# Recognition of a Knr4/Smi1-like protein by a helical minibinder

A tyrosine sits in a surface loop of this Knr4/Smi1-like domain-containing protein from Bacillota, offering a partner both an aromatic ring and a hydroxyl group. The surrounding site includes helical isoleucines, a phenylalanine loop and an acidic loop.

Target sequence: MRRIKWERTHDPITEQIISEVEEKFNVIFPQDYKNCVMKYNGGHPVPNIFFFEDGEEGVFDCLLSYTNEYISITVTYDIISPYIPKEIIPFATDPFGNKICFDFRNDKHSPAIVFYDSDECDEQAIEYICSTFTNLIDSLHFSENE

Starting minibinder, 69 residues: MSEFIELFDKKAKELGISEQDKRYIKYQFEFLLDRMEKNGEYKGFSYEDKEEFVEDFVEKKYKKIKEKQ

Backbone model:
């Protein structure tokens, strides 16, 4: 596992709190993600740059918080879900309001990691990143120009 | 920030944008405003510059939503 420092975390959360969200969304989140977000709720990883499959870079700003009164994971889903397929569930954000999501469409037990581009419509808004949360976290690096 | 939000609300009302669509567009607009504020990107905007910026953002996003319908 690559060392990631999580900054500006909110209060830690319990698996029960995650289970309530899972029930609302009618999904079961991957265990590697749940272990991470329980400790680092709303956290900002350092380093935070990931690669798409084509070599373009993306920014992982923070995990969506389960306890943020203003912009929680549930509030975020309620706002964006009418504009994306139901099975696309956001769990993190970039600095521009785009989302990093689980894509449960092909496998309810092993969702892929996808990017939701808020400037696009329909399937064109969805771009594949990688196969698992662990793969995403292991890919995080510093920008070469920084 | 409140001036941009007031202009946003005015434009959304003018276009008759539904409360659901407005909530979605405004969510994205607020992310953009926060970034611009931190970077000083709207420093020196006249009132007319702000008005044009807001109108362009709202119209572009609303058009995208309508194309999906």
């Amino acid at each position: 596992m690559r060392r990631i420092k999580w900054e500006r975390t909110h209060d830690p959360i319990t698996e029960q709190i995650i289970s309530e969200v899972e029930e609302k969304f009618n999904v079961i989140f991957p265990q590697d993600y749940k272990n991470c977000v329980m400790k680092y709720n709303g956290g900002h990883p350092v380093p935070n740059i990931f690669f798409f499959e084509d070599g373009e870079e993306g920014v992982f700003d923070c995990l969506l918080s389960y306890t943020n009164e203003y912009i929680s994971i549930t509030v975020t889903y309620d706002i964006i879900s009418p504009y994306i397929p139901k099975e696309i569930i956001p769990f993190a954000t970039d600095p521009f309001g785009n989302k990093i999501c689980f894509d449960f469409r092909n496998d309810k037990h092993s969702p892929a990691i996808v990017f939701y581009d808020s400037d696009e419509c329909d399937e064109q808004a969805i771009e594949y990143i990688c196969s698992t949360f662990t793969n995403l976290i292991d890919s995080l690096h510093f920008s070469e120009n920084e | 920030m409140s001036e941009f939000i007031e202009l946003f609300d005015k434009k959304a009302k003018e276009l008759g944008i539904s409360e659901q669509d407005k909530r979605y567009i405004k969510y994205q607009f607020e992310f953009l405003l926060d970034r611009m504020e931190k970077n000083g990107e709207y420093k020196g905007f006249s009132y007319e510059d702000k008005e044009e910026f807001v109108e362009d953002f709202v119209e572009k996003k609303y058009k995208k939503i309508k194309e999906k319908q």

The binder's second helix runs past the target's Tyr83, Ile79 and Phe96, while its third faces the acidic loop from Ser118 to Asp122. All structures and binding effects here are computed, not measured. Each trial mutates the current lead, the best design up to that point.

## Trial 1: Q28L

The Q28L variant is predicted to associate more readily than the starting design, and becomes the current lead. In the second helix, leucine rests against the target's Ser118 just as glutamine does. The glutamine makes no hydrogen bond to the target, so a nonpolar side chain of similar size probably fills the space without the cost of burying an amide.

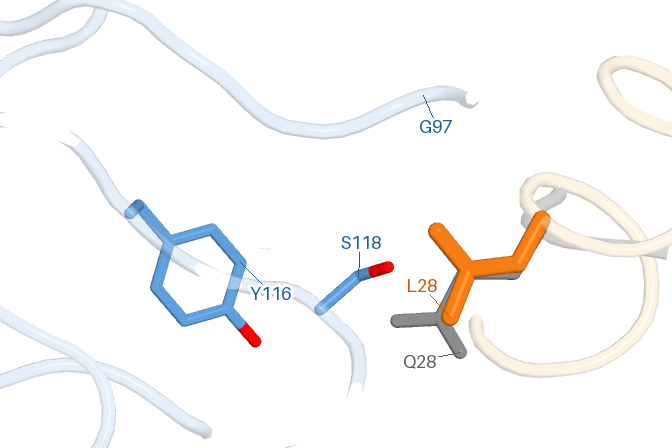
Q28L near the target's Gly97, Tyr116 and Ser118, with the old side chain in gray, the new one in orange and target residues in blue. Here and below, any dashes link polar atoms that lie close in one sampled model; the discussion ignores those that don't recur across predictions.

## Trial 2: Q20E and Y24P

With Q20E and Y24P, the design is a far weaker predicted binder than the current lead, and no reliable pose emerges. In the lead, Gln20 touches the target's Pro82, while Tyr24 covers its Ile79, Ile80 and Tyr83 and hydrogen-bonds to its Tyr116. Proline removes that ring and tends to break helices, a plausible cause, although the added charge may also matter.

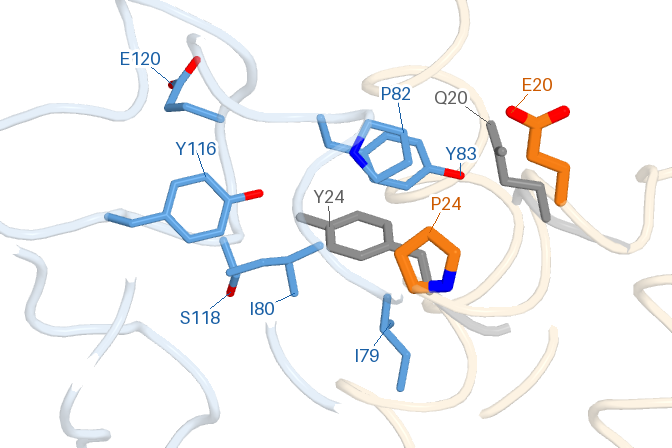
Y24P and Q20E overlaid on the earlier pose, beside the target's Ile79, Ile80, Pro82, Tyr83 and Tyr116.

## Trial 3: D21M and K64R

The D21M and K64R variant is predicted to fall far short of the current lead, and cannot be placed with confidence. Methionine cannot reproduce the side-chain hydrogen bond from Asp21 to the target's Tyr83. In the third helix, arginine keeps the charge that pairs Lys64 with the target's Glu120, but changes its shape. Either mutation could be responsible.

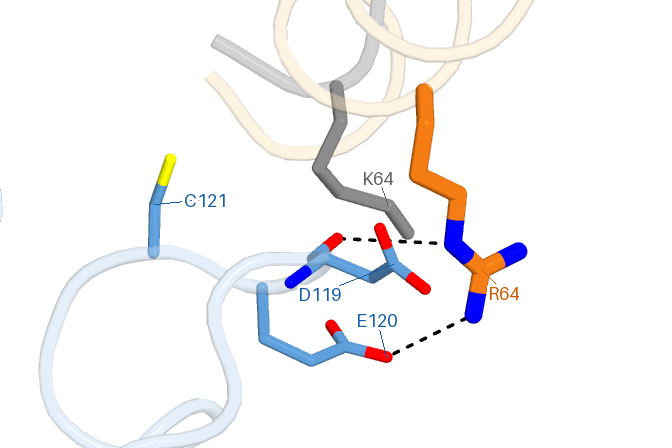
K64R beside the target's Asp119, Glu120 and Cys121.

## Trial 4: Y24W and K64V

With Y24W and K64V, the modelled bond with the target is stronger than in the current lead, and both mutations are carried forward. Tryptophan preserves the tyrosine's packing and its hydrogen bond to the target's Tyr116, and its larger ring also reaches Ser118. Valine gives up a salt bridge but lies against the target's Asp119 and Glu120.

The binder's Leu28 and Ile65 gain contacts with the target's Gly97 and Cys121, respectively, while Asp21 loses a backbone hydrogen bond. Closer packing seems to outweigh the polar losses, though the two mutations' shares are unresolved.

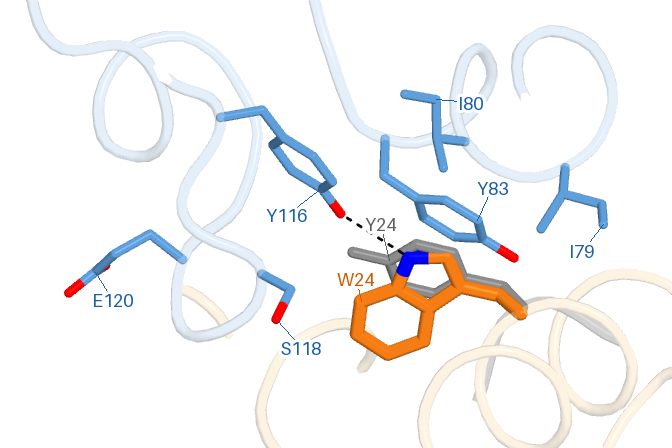
Y24W among the target's Ile79, Ile80, Tyr83, Tyr116 and Ser118.

## Trial 5: Y27V

The Y27V variant is expected to associate less readily than the current lead. In the second helix, Tyr27 spans the target's Ile71, Ile79 and Lys99 and hydrogen-bonds to the lysine, whereas valine reaches only Ile79. The binder's Phe31 picks up some abandoned contacts, but Gln20 and Trp24 lose packing. A short aliphatic group appears to be a poor substitute for a polar ring here.

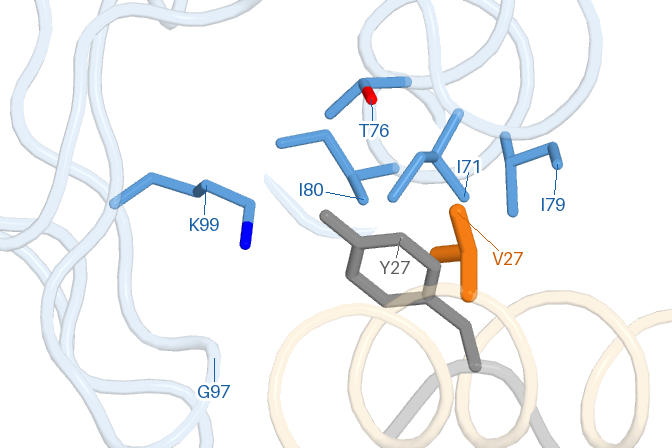
Y27V with the target's Ile71, Thr76, Ile79 and Lys99.

## Trial 6: I65L and K68E

Combining I65L and K68E gives a weaker predicted binder than the current lead. Near the end of the third helix, leucine keeps isoleucine's contact with the target's Tyr83 but misses Cys121. Glutamate loses the lysine's packing on Cys121 and its hydrogen bond to the target's Gln124. Reduced coverage of the cysteine and a negative charge near the acidic loop may both contribute.

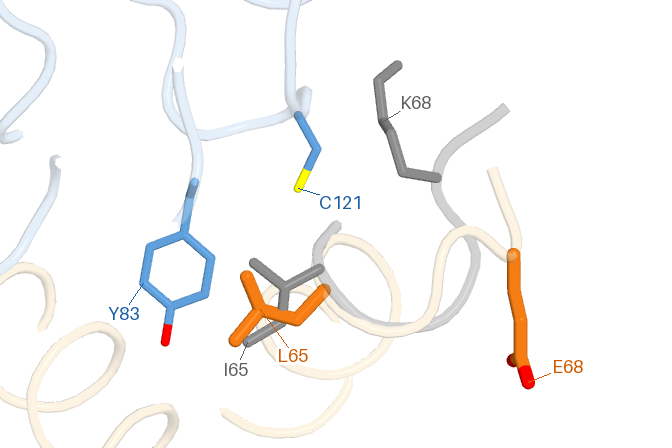
K68E and I65L near the target's Tyr83 and Cys121, with the earlier binder overlaid on the new pose.

## Trial 7: S18N and R35Q

The S18N and R35Q variant is predicted to outperform the current lead and takes its place. Position 18 lies in a binder loop, with no lasting target contact before or after. In the second helix, Gln35 keeps the arginine's contact with the target's Phe96 and adds Pro95. A shorter, neutral side chain may suit this nonpolar patch, but an indirect effect of Asn18 remains possible.

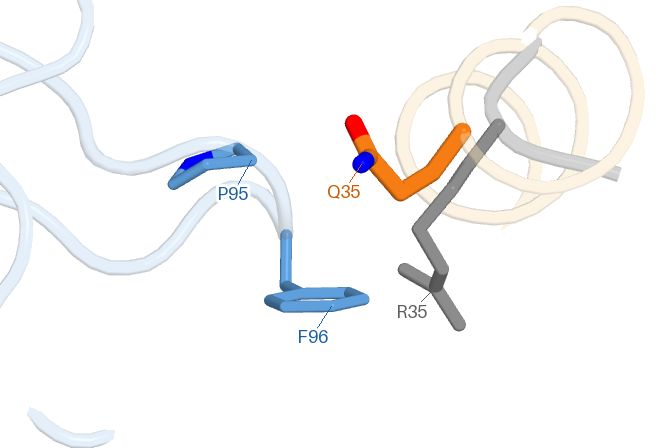
R35Q beside the target's Pro95 and Phe96.

## Trial 8: V64N

In the V64N variant, the computed bond with the target is far weaker than in the current lead. Valine sits against the target's Asp119 and Glu120, whereas asparagine only grazes the loop. Hydrogen bonds also disappear from the binder's Trp24 to the target's Tyr116, and from Lys61 to the backbone of the target's Ser118. Valine's packing may help hold these neighbors in position.

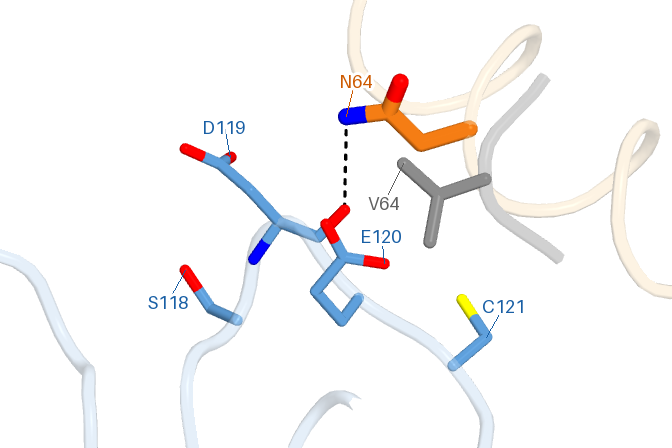
V64N facing the target's Ser118, Asp119, Glu120 and Cys121.

## Trial 9: K61R and K68R

The variant carrying K61R and K68R is predicted to associate less readily than the current lead. Arg61 keeps the salt bridge to the target's Asp119 and the bond to the Ser118 backbone, but loses the bond to the serine's side chain. Arg68, replacing a lysine that now scarcely meets the target, gains packing and a salt bridge with the target's Asp122. These gains apparently fail to offset the losses, which extend to the binder's Trp24, Tyr27 and Gln35.

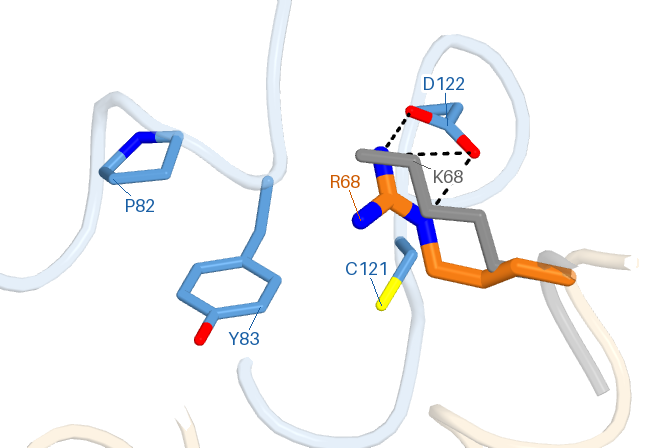
K68R near the target's Pro82, Tyr83, Cys121 and Asp122.

## Trial 10: D21L and V64A

D21L with V64A yields a much weaker predicted binder than the current lead, with no dependable pose. Leucine's side chain cannot hydrogen-bond to the target's Tyr83, and alanine offers less surface than valine to its Asp119 and Glu120. Both pairs containing a nonpolar residue at 21 fare badly, but both also alter position 64, so the aspartate's importance is unproven.

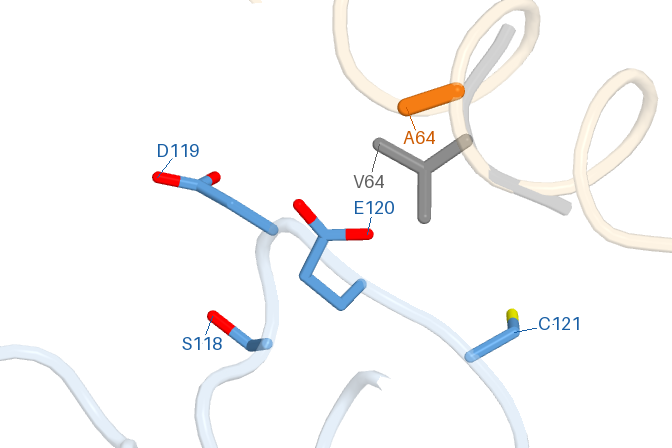
V64A overlaid on the earlier pose, against the target's loop from Ser118 to Cys121.

## Trial 11: V64K

The V64K variant, which restores the original lysine, is predicted to underperform the current lead by a wide margin. Despite its complementary charge, lysine only brushes the target's Asp119 and Glu120. The binder's Lys61 loses its hydrogen bonds to the target's Ser118, and Ile65 leaves the target's Tyr83. As with asparagine, the result suggests that valine's compact, nonpolar shape supports the surrounding interface.

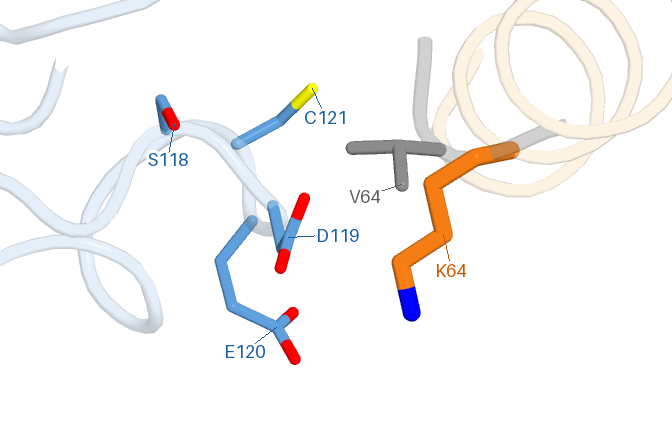
V64K beside the target's Ser118, Asp119, Glu120 and Cys121.

## Trial 12: F31L and K61R

With F31L and K61R, the predicted bond with the target is far weaker than in the current lead, and the pose is uncertain. In the lead's second helix, Phe31 lies across the target's Thr93, Phe96 and Gly97, a surface that leucine may cover poorly. Arg61 is compatible with a defined pose in trial 9, which casts suspicion on the lost ring without isolating it.

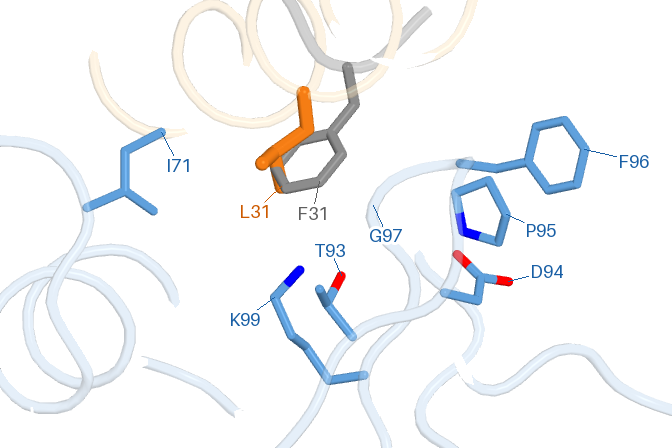
F31L near the target's Thr93, Pro95, Phe96 and Gly97.

## Trial 13: R23L and K61V

The R23L and K61V variant is expected to associate far less readily than the current lead, and finds no convincing placement. In the lead, Arg23 of the second helix leans on the target's Ile79, while Lys61 bonds to its Ser118 and Asp119. Valine can supply neither the lysine's hydrogen bonds nor its salt bridge, a likely cost, though leucine may add its own.

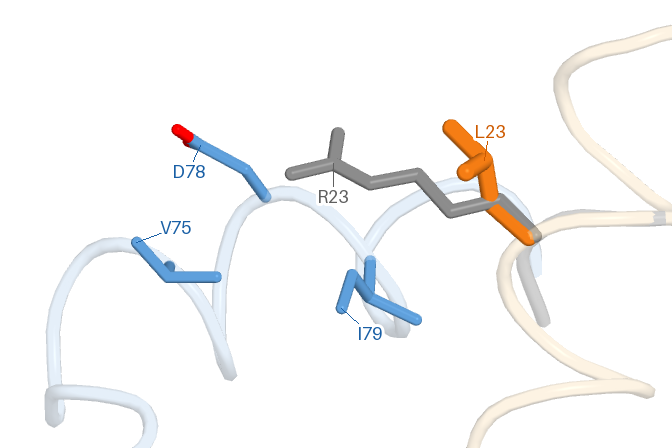
R23L overlaid on the earlier pose, near the target's Val75, Asp78 and Ile79.

## Trial 14: R23S and Y27R

R23S together with Y27R makes a far weaker predicted binder than the current lead. Serine does not reach the target's Ile79. Arg27 does, but loses the tyrosine's packing and hydrogen bond with the target's Lys99, whose positive charge may repel it. The binder shifts, and Gln35 finds new hydrogen bonds while Gln20 and Asp21 lose theirs to the target's Tyr83.

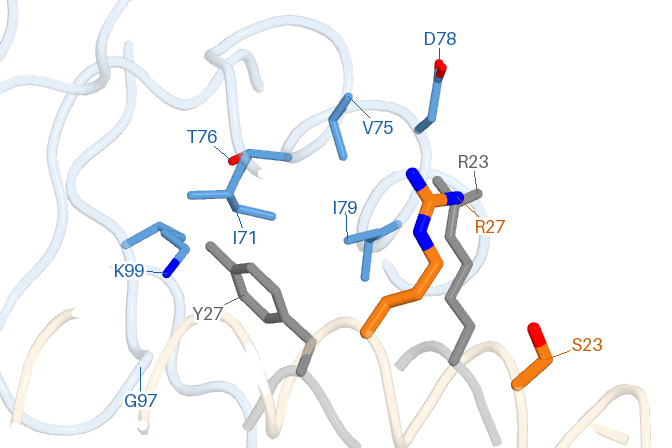
Y27R and R23S around the target's Ile71, Asp78, Ile79 and Lys99.

## Trial 15: R23Y and K60N

The R23Y and K60N variant is predicted to underperform the current lead. Tyrosine rests on the target's Ile79 much as arginine does, adding no new partner. In the third helix, asparagine gives up the salt bridge between Lys60 and the target's Asp119. Each mutation removes a positive charge, and this pair alone cannot show which matters.

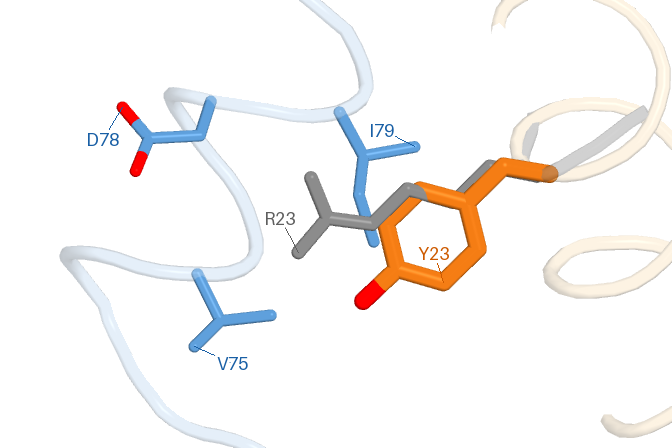
R23Y beside the target's Val75, Asp78 and Ile79.

## Trial 16: L28W

In the L28W variant, the modelled bond with the target is much weaker than in the current lead. Tryptophan keeps leucine's contacts with the target's Gly97 and Ser118 and extends to Ile80, Lys99 and Tyr116. Farther along the helix, however, Phe31 leaves the target's Thr93 and Gln35 leaves its Phe96. The bulky ring probably keeps the helix from seating properly.

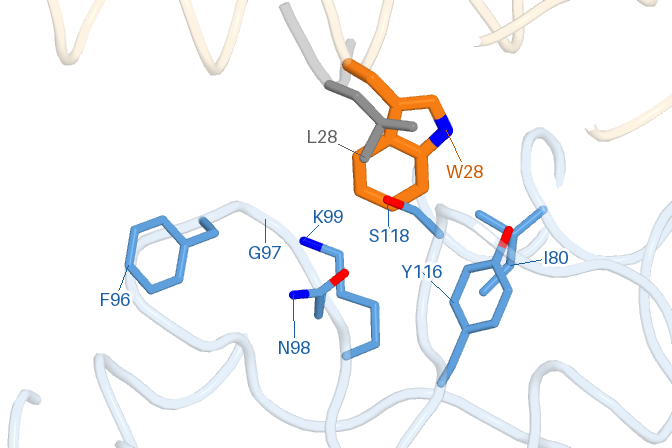
L28W among the target's Ile80, Gly97, Lys99, Tyr116 and Ser118.

## Trial 17: K60N

The K60N variant is predicted to associate about as readily as the current lead, which stays unchanged. The salt bridge to the target's Asp119 disappears at little apparent cost, perhaps because the binder's Lys61 also pairs with that aspartate. This points to R23Y as the likely liability in trial 15, although the contacts do not show why.

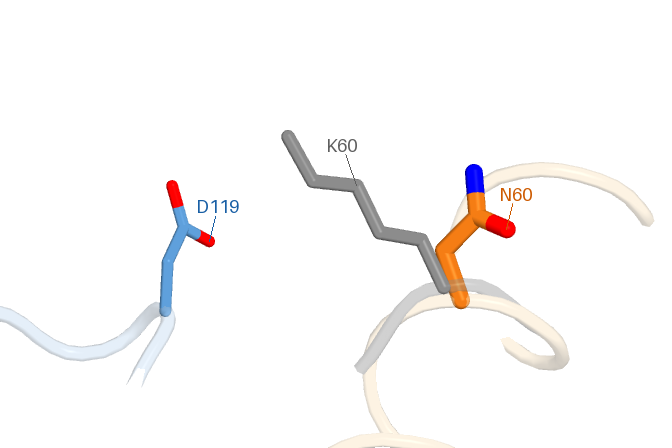
K60N near the target's Asp119.

## Trial 18: Y27H and K68A

With Y27H and K68A, the design is a stronger predicted binder than the current lead, and both mutations are kept. Histidine's smaller polar ring preserves the packing on the target's Ile79 and Lys99 and the hydrogen bond to the lysine. Alanine replaces a loosely engaged lysine and settles against the target's Cys121. That is the visible gain, but either mutation may account for the improvement.

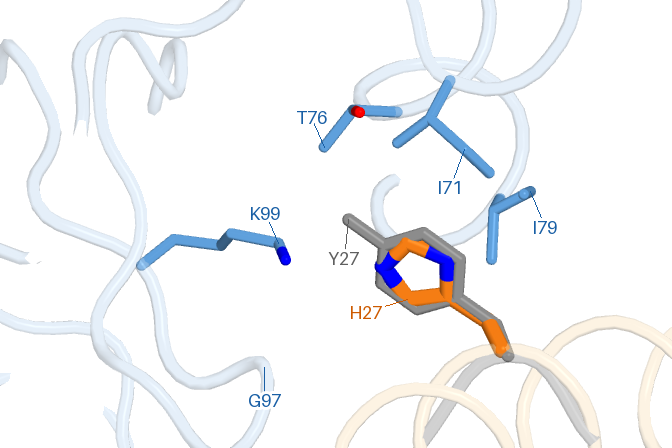
Y27H with the target's Ile71, Thr76, Ile79 and Lys99.

## Trial 19: A68W and Q69M

The A68W and Q69M variant is predicted to fall well behind the current lead, and has no trustworthy pose. Tryptophan may be too large for the place where alanine meets the target's Cys121. The lead's terminal Gln69 makes no persistent target contact, so crowding at 68 is the simpler explanation, though it is not tested alone.

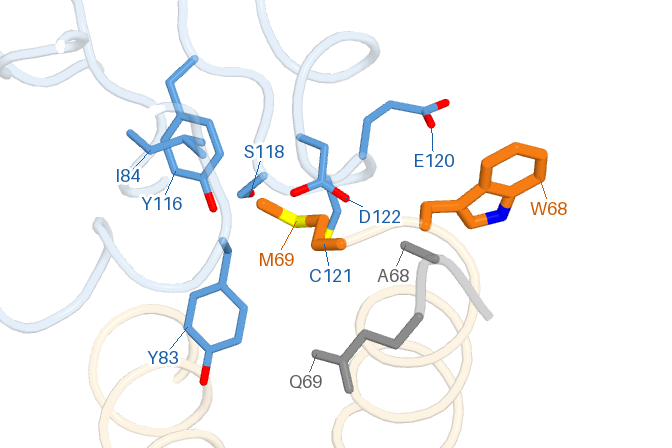
A68W and Q69M overlaid on the earlier pose, near the target's Tyr83, Glu120, Cys121 and Asp122.

## What the target asks of a binder

The best design is the lead from trial 18, carrying S18N, Y24W, Y27H, Q28L, R35Q, K64V and K68A. Its interface is modelled with confidence, and its predicted binding is far better than that of the starting design.

Final sequence: MSEFIELFDKKAKELGINEQDKRWIKHLFEFLLDQMEKNGEYKGFSYEDKEEFVEDFVEKKYKVIKEAQ

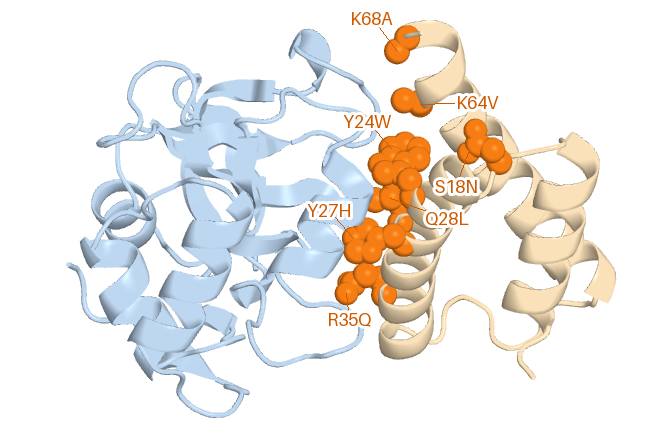
The final complex, with the target in pale blue, the binder in pale orange and side chains that differ from the start as orange spheres.

Along the binder's second helix, the predictions favor a large aromatic at 24 that covers the target's Ile79, Ile80 and Tyr83 and bonds to Tyr116. They favor a polar ring at 27 facing the target's Lys99, and a medium-sized nonpolar residue at 28. Phe31 and Gln35 cover the target's Phe96 region, while Gln20, Asp21 and Arg23 hold the stretch from its Ile79 to Tyr83, although the evidence for these five comes from paired mutations.

On the third helix, the predictions favor valine at 64 against the acidic loop, with Lys61 supplying the bonds to the target's Ser118 and Asp119. Ile65 and a small residue at 68 fit beside the target's Cys121, while Lys60 appears dispensable.

The predictions argue against valine at 27, tryptophan at 28, and asparagine or lysine at 64, and less directly against proline at 24 and bulk at 68. On this surface, extra contacts or complementary charge appear to be of little use when they unseat neighboring side chains.